The target was the regulatory protein RecX from Pseudomonadota.

Target sequence: MNDALREKALRLLARRDHSRAELARKLRDDGDDEAIAALLARLEDSGLLSDARFAGQFVASRAARFGTRRLMHDLKQRGVPDSEVGEALASVEQDEQARARAVWARKFDSRPTDAKSWAKQARFLQSRGFSADSIHKVLREQPEQDE

Starting binder sequence: MKTREEIIEEIAEAFAEEYYSEPGKSEEDKNIFKDILRELFSGEDNKDLEKFYAGAKKLKEEQEYLKNQ

Predicted structure:
Amino acid sequence: MNDALREKALRLLARRDHSRAELARKLRDDGDDEAIAALLARLEDSGLLSDARFAGQFVASRAARFGTRRLMHDLKQRGVPDSEVGEALASVEQDEQARARAVWARKFDSRPTDAKSWAKQARFLQSRGFSADSIHKVLREQPEQDE
Amino acid sequence: MKTREEIIEEIAEAFAEEYYSEPGKSEEDKNIFKDILRELFSGEDNKDLEKFYAGAKKLKEEQEYLKNQ
Repeated sequence: MNDALREKALRLLARRDHSRAELARKLRDDGDDEAIAALLARLEDSGLLSDARFAGQFVASRAARFGTRRLMHDLKQRGVPDSEVGEALASVEQDEQARARAVWARKFDSRPTDAKSWAKQARFLQSRGFSADSIHKVLREQPEQDE
Repeated sequence: MKTREEIIEEIAEAFAEEYYSEPGKSEEDKNIFKDILRELFSGEDNKDLEKFYAGAKKLKEEQEYLKNQ
């Protein structure tokens, strides 16, 4: 067993959760592939490493600021498998319009009134990863709580 | 003579060019943005679209001027 490999993995996990792929990548120079795979399997069996938990916490910490498309992209960049990405996003996808409205309300104080303000506000929400349907609903809707 | 749909397309294209002209910007994101603007502008009456169109033409002229600098 490689004690140095295990110690590094535990130090990384003590700082924060990791996806399996992210931890494997960080350990790449510290052991051979078979030793790393065996360690990761043991960490998964003990619950210290979990793609599902990582993805859920990742989404929970960012869903107030970003739309589902951005969250999906970022999870895939962290190496989370597609099935785990889908599961993590299921709970926030239903709330995307409400999340988009909250993000809009923090950035803008009035509805768009000309082509430039329509384009600016749509561009902003798209850059945060919100869907076209959510953007359309938010920008055409009069928010009840604007006052 | 331009149809309402042609006017909407020109407005959407001018703002898409404004925001997505730089290298490294996704062509897919640009097209999604144009779709968003087409839908939003389809809900405006013709008076407002004419104002938007005038603004878009000014924007397009500025874009072409800057490209020639």

Every structure and binding effect described here was computed, and none was measured.

The first design carried L37V, in the binder's second helix, where Leu37 rested against the target's Ala119. Predicted binding was weaker, and the starting sequence remained the running best. The variant could not be placed reliably on the target. Valine is shorter than leucine and branches next to the backbone, which may have suited this helical position less well.

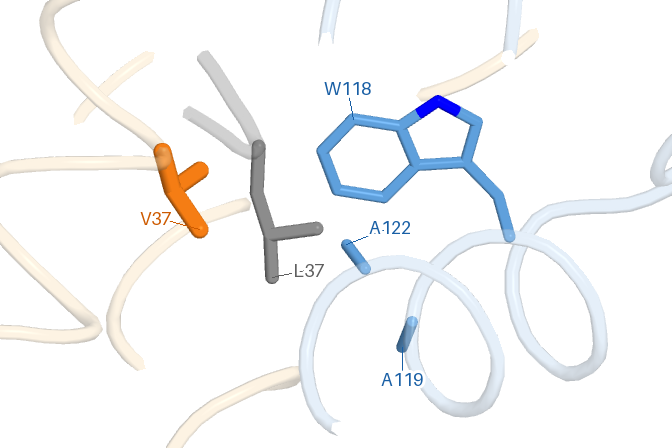
L37V beside target Trp118, Ala119 and Ala122, with the old side chain in gray, the new one in orange and the target's residues in blue. Dashes in these pictures mark polar contacts in a single prediction; the description keeps to bonds found in a majority of the models.

Next came E28Y, in the same helix, where the binder's Glu28 only grazed the target's Arg69. The result was a large predicted loss, with no dependable bound structure. Perhaps a negative charge near that arginine mattered even without close contact.

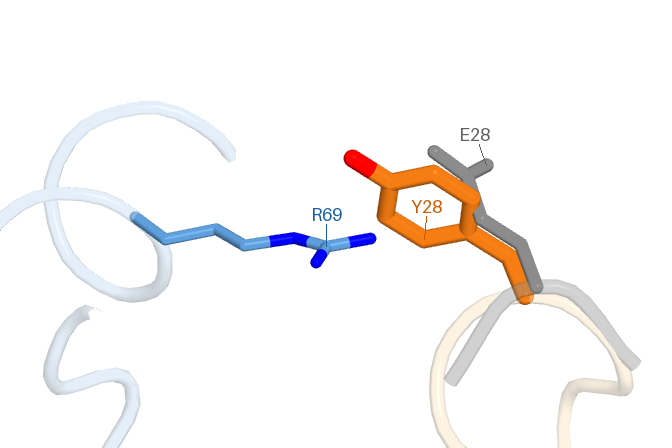
E28Y near target Arg69, overlaid on the earlier pose.

I36F enlarged the binder's Ile36, which lay against target Gln126, Ala132 and Ile135. Predicted binding was essentially unchanged, and the edit was not kept. Phenylalanine met the same partners, but the binder shifted: its Glu18 gained a salt bridge to target Lys116, while its Phe33 lost touch with target Ala119. Such exchanges may have cancelled out.

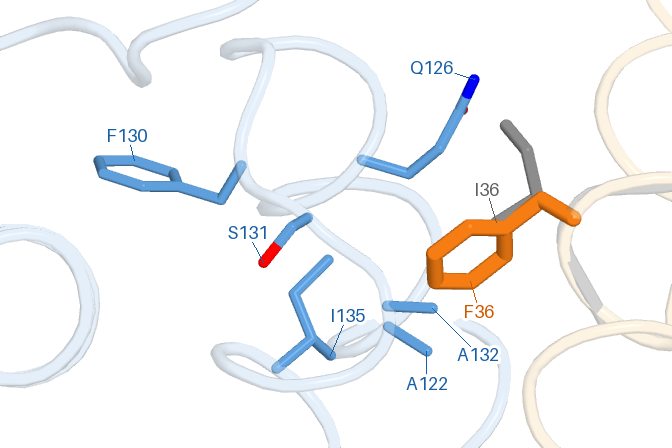
I36F among target Gln126, Ala132 and Ile135, with the old binder overlaid on the new pose.

In the binder's third helix, F52V replaced a ring that contacted target Asp114, Ala115 and Trp118. This design was a far poorer predicted binder, and its placement was uncertain. Valine probably could not span the surface that the ring had covered.

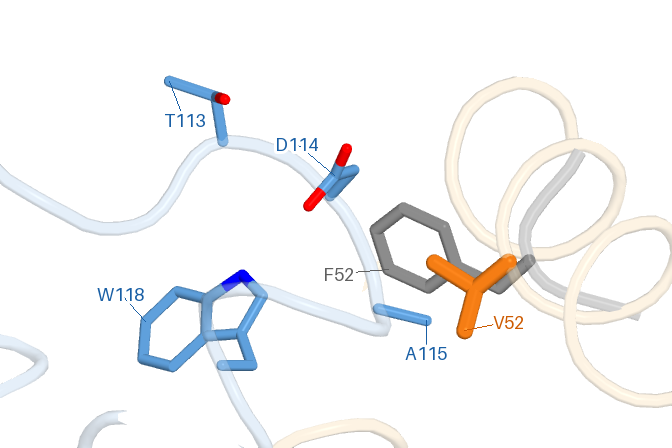
F52V near target Asp114, Ala115 and Trp118, overlaid on the earlier pose.

Back in the second helix, L40D changed a leucine that nestled among target Trp118, His136 and Leu139 while its backbone hydrogen-bonded to target Arg140. The modelled interaction got much weaker. No convincing complex emerged, plausibly because burying a carboxylate against a largely nonpolar patch strips away its water and offers little in return.

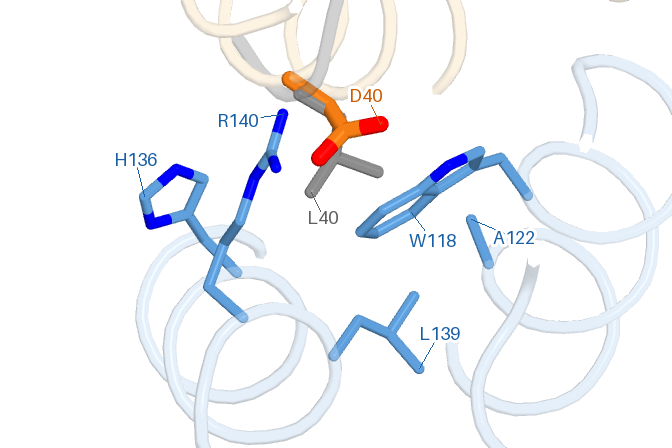
L40D among target Trp118, His136, Leu139 and Arg140, overlaid on the earlier pose.

Y19W altered the binder's first helix, where Tyr19 leaned on target Ala119 and Arg123. It underperformed the running best in silico by a wide margin. There was no reliable pose to inspect, but the larger indole may have been too bulky for that space.

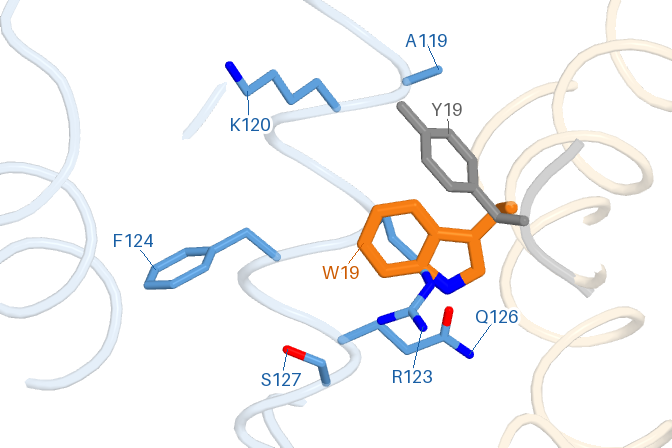
Y19W near target Ala119 and Arg123, overlaid on the earlier pose.

In the adjoining loop, Y20F removed the hydroxyl of the binder's Tyr20, a residue that lay against target Arg123 and hydrogen-bonded to target Gln126. Predicted binding was far weaker, and the binder found no clear position. Since the ring was retained, the hydroxyl's hydrogen bonding was the likely missing piece.

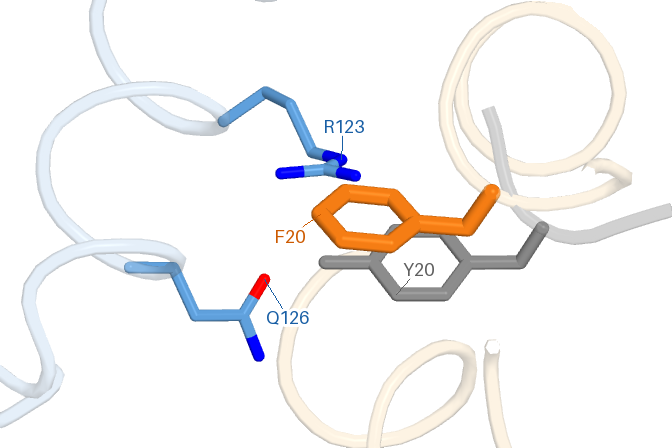
Y20F beside target Arg123 and Gln126, overlaid on the earlier pose.

K25D reversed the charge of the binder's Lys25, a loop residue close to the similarly positive Arg123 of the target. This was a predicted gain, and the design became the running best. Asp25 made no consistent target contact in this model, so the benefit probably came from replacing repulsion with a looser attraction.

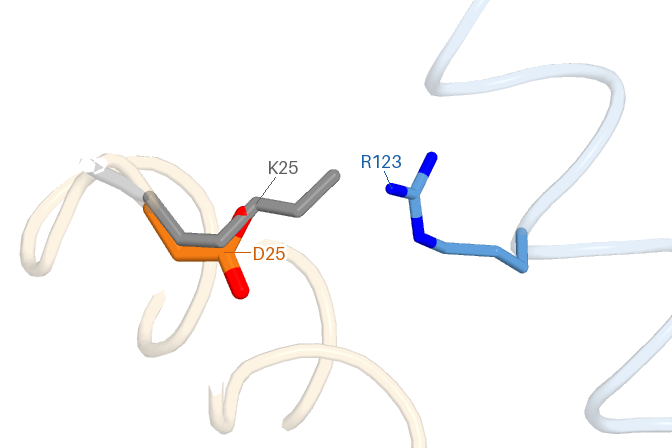
K25D beside target Arg123.

With K25D carried forward, I36F was tried again, the binder's Ile36 now touching target Ala132 and Ile135. This time the design was a poorer predicted binder and was set aside. The ring kept those partners and added target Gln126, but the binder moved, and its Tyr20 lost both the packing against target Arg123 and the hydrogen bond to Gln126. That cost apparently outweighed a new salt bridge from binder Glu18 to target Lys116.

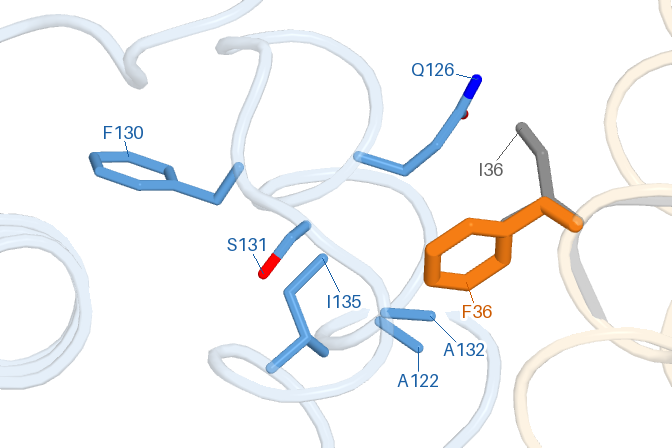
I36F near target Gln126, Ala132 and Ile135, with the old binder overlaid on the new pose.

I32Y changed a second-helix isoleucine that only brushed target Arg69 and Gln126. A large predicted loss followed. Yet the tyrosine packed against both residues and against target Ala132, whose backbone it also hydrogen-bonded. These added contacts did not explain the result.

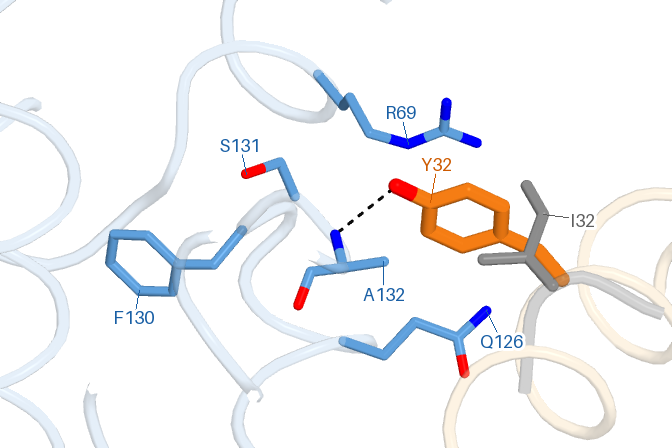
I32Y among target Arg69, Gln126 and Ala132.

One position along, F33H replaced the binder's Phe33, which sat among target Ala119, Ala122, Arg123 and Gln126. The modelled interaction became far weaker, leaving no trustworthy arrangement of the two proteins. The small alanines offered a nonpolar floor that probably suited a phenyl ring better than the smaller, more polar imidazole.

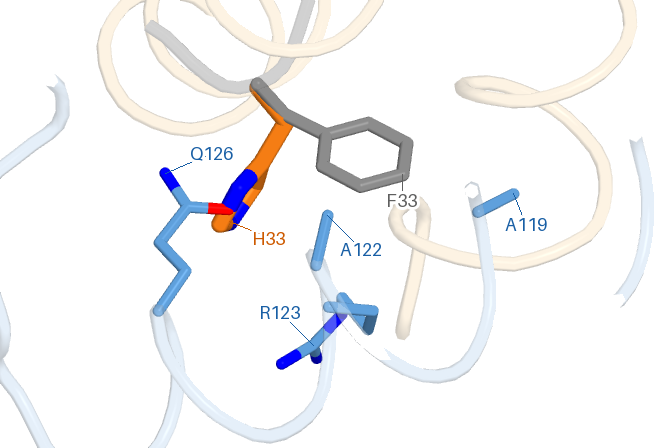
F33H among target Ala119, Ala122, Arg123 and Gln126, overlaid on the earlier pose.

Y19W then returned on the K25D background, where the binder's Tyr19 still contacted target Ala119 and Arg123. Predicted binding was again much weaker, with the binder's position unresolved. Changing the loop's charge had evidently done nothing to accommodate tryptophan.

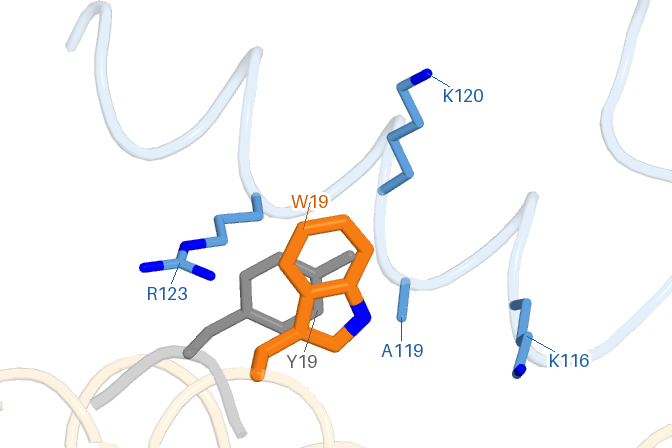
Y19W near target Lys116, Ala119, Lys120 and Arg123.

G43W put a large side chain at the end of the binder's second helix, where Gly43 scarcely reached target Arg140. The design performed about as well in silico as the running best, and glycine stayed. Tryptophan did lie against Arg140, but covering that flexible side chain seemed to bring no net benefit.

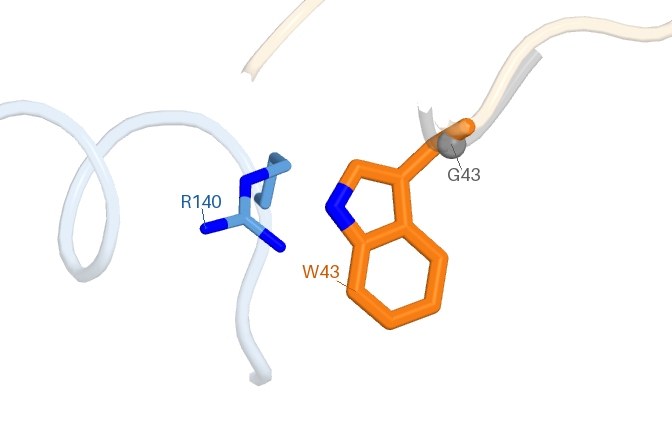
G43W beside target Arg140.

Y19T put a small polar residue in place of the binder's tyrosine against target Ala119 and Arg123. This was a much poorer predicted binder, without a well-defined pose. Threonine's own shape may have been responsible, since branching next to the backbone is unfavorable in a helix.

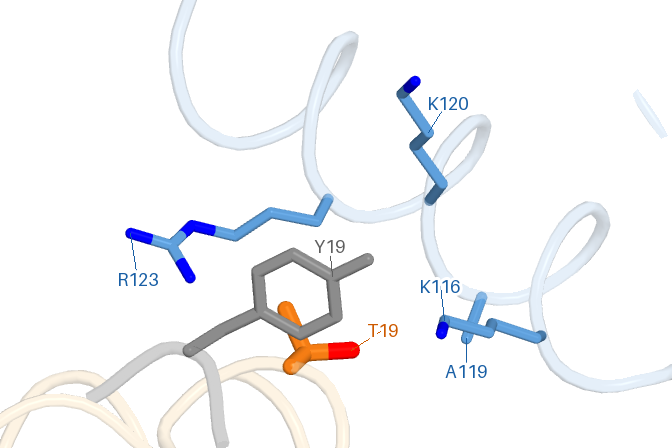
Y19T near target Ala119 and Arg123.

Y20W enlarged the binder's loop residue Tyr20, which in the running best rested on target Arg123 and hydrogen-bonded to both that arginine and target Gln126. The design underperformed heavily in silico, and where it sat on the target was unclear. Like phenylalanine, tryptophan lacks the hydroxyl, so it probably could not reproduce tyrosine's hydrogen bonding.

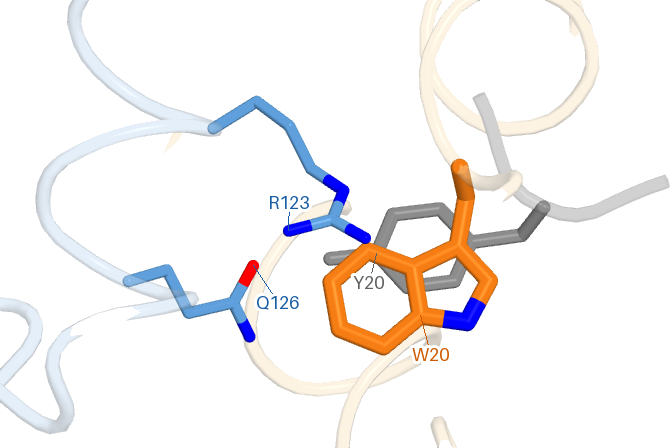
Y20W beside target Arg123 and Gln126.

F41D changed the binder's Phe41, a second-helix residue pressed against target Ala115 and Trp118. The predicted loss was large, and the complex could not be modelled with confidence. As at binder position 40, a charge was probably a poor substitute for hydrophobic packing beside the target's tryptophan.

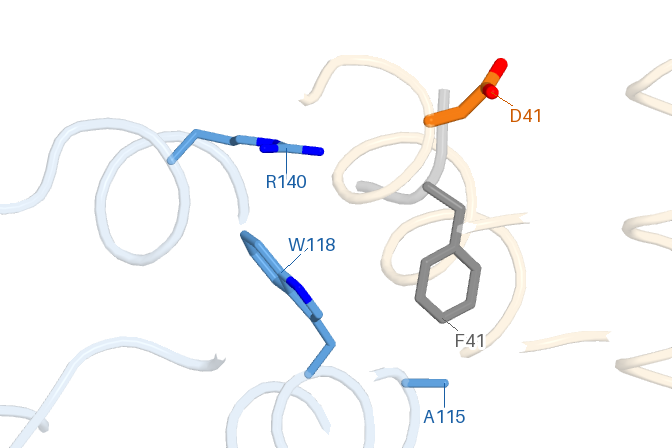
F41D near target Ala115 and Trp118, overlaid on the earlier pose.

E44V replaced the binder's Glu44, a loop residue that formed a salt bridge with target Arg140. The modelled interaction got stronger, and K25D/E44V became the running best. Val44 had no persistent target contact in this model, so the contacts left the gain unexplained. Exposed salt bridges often contribute little, because water already solvates both charges well.

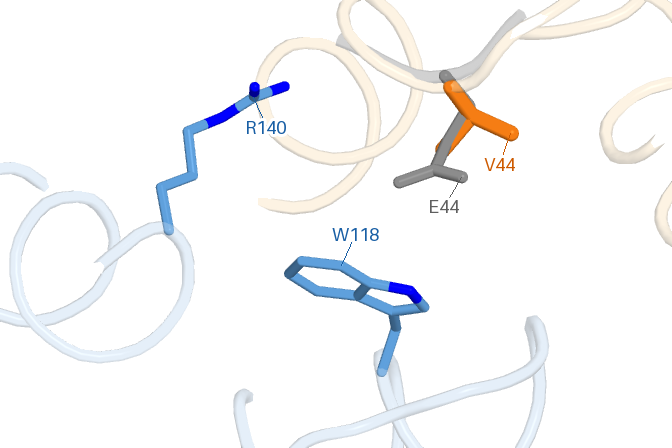
E44V near target Trp118 and Arg140.

On that background, Y19A left only a methyl group where the binder's Tyr19 had met target Ala119 and Arg123. The design outperformed the running best in silico and took its place. Ala19 still touched both residues, and its backbone now hydrogen-bonded to Arg123. The binder shifted, bringing its Phe15 from target Lys116 to Trp118, and its Glu18 onto target Lys116 and Ala119. It gave up the hydrogen bond from its Tyr20 to target Gln126 and the salt bridge from its Asp29 to target Arg69. Small and helix-friendly, alanine may have allowed a fit that neither bulky tryptophan nor branched threonine could.

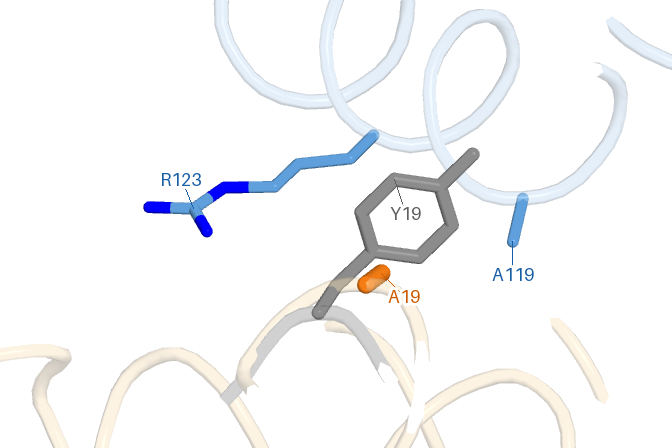
Y19A beside target Ala119 and Arg123, with the old binder overlaid on the new pose.

L37I was made on Y19A/K25D/E44V, in which the binder's Leu37 lay against target Trp118. Predicted binding was far weaker, so leucine was retained. No reliable pose was obtained. Isoleucine matches leucine in size but branches next to the backbone, as valine does, so the two substitutions together suggested that shape mattered here.

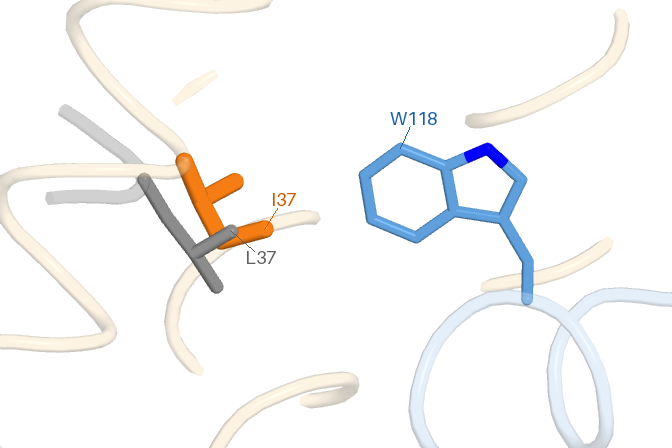
L37I beside target Trp118.

The best design overall was Y19A/K25D/E44V, a far better predicted binder than the start, with a confidently modelled interface.

Final binder sequence: MKTREEIIEEIAEAFAEEAYSEPGDSEEDKNIFKDILRELFSGVDNKDLEKFYAGAKKLKEEQEYLKNQ

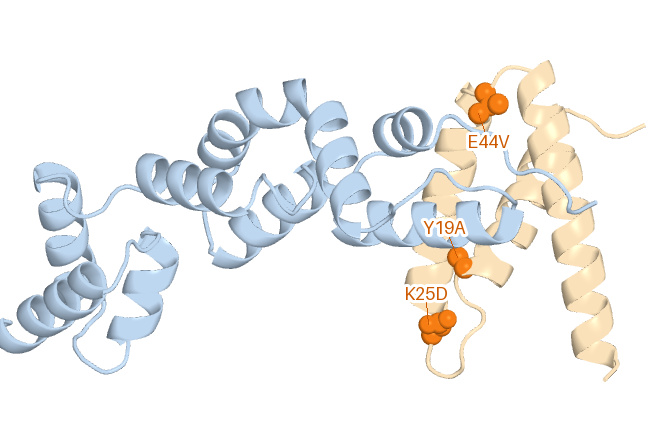
The whole final complex, with the target in pale blue, the binder in pale orange and the side chains of Y19A/K25D/E44V as orange spheres.

Taken together, the predictions favored a hydrophobic binder face over the target's helices. In the final model, binder Phe15, Leu37, Leu40, Phe41 and Phe52 gathered around target Trp118. Binder Phe33 covered target Ala122, Arg123 and Gln126, and binder Ile36 met target Gln126 and Ala132. Among the residues tried, this face did best with phenylalanine at 33, 41 and 52 and leucine at 37 and 40, while enlarging Ile36 brought no gain.

Near target Arg123, the predictions favored alanine at binder position 19, tyrosine at 20 and aspartate at 25, which formed a salt bridge with that arginine in the final model. At 44 they preferred valine, which ended up against target His136. Binder Glu39 and Glu62 also paired with target Arg69 and Lys116, respectively, though neither was tested by an edit.

The things to avoid in the binder, by these predictions, were charged or polar residues in the hydrophobic face, a positive charge near target Arg123, and side chains branched next to the backbone at 19, 37 or 52. Extra aromatic bulk did not help either: tryptophan at 19 or 20 and tyrosine at 28 or 32 all brought large predicted losses.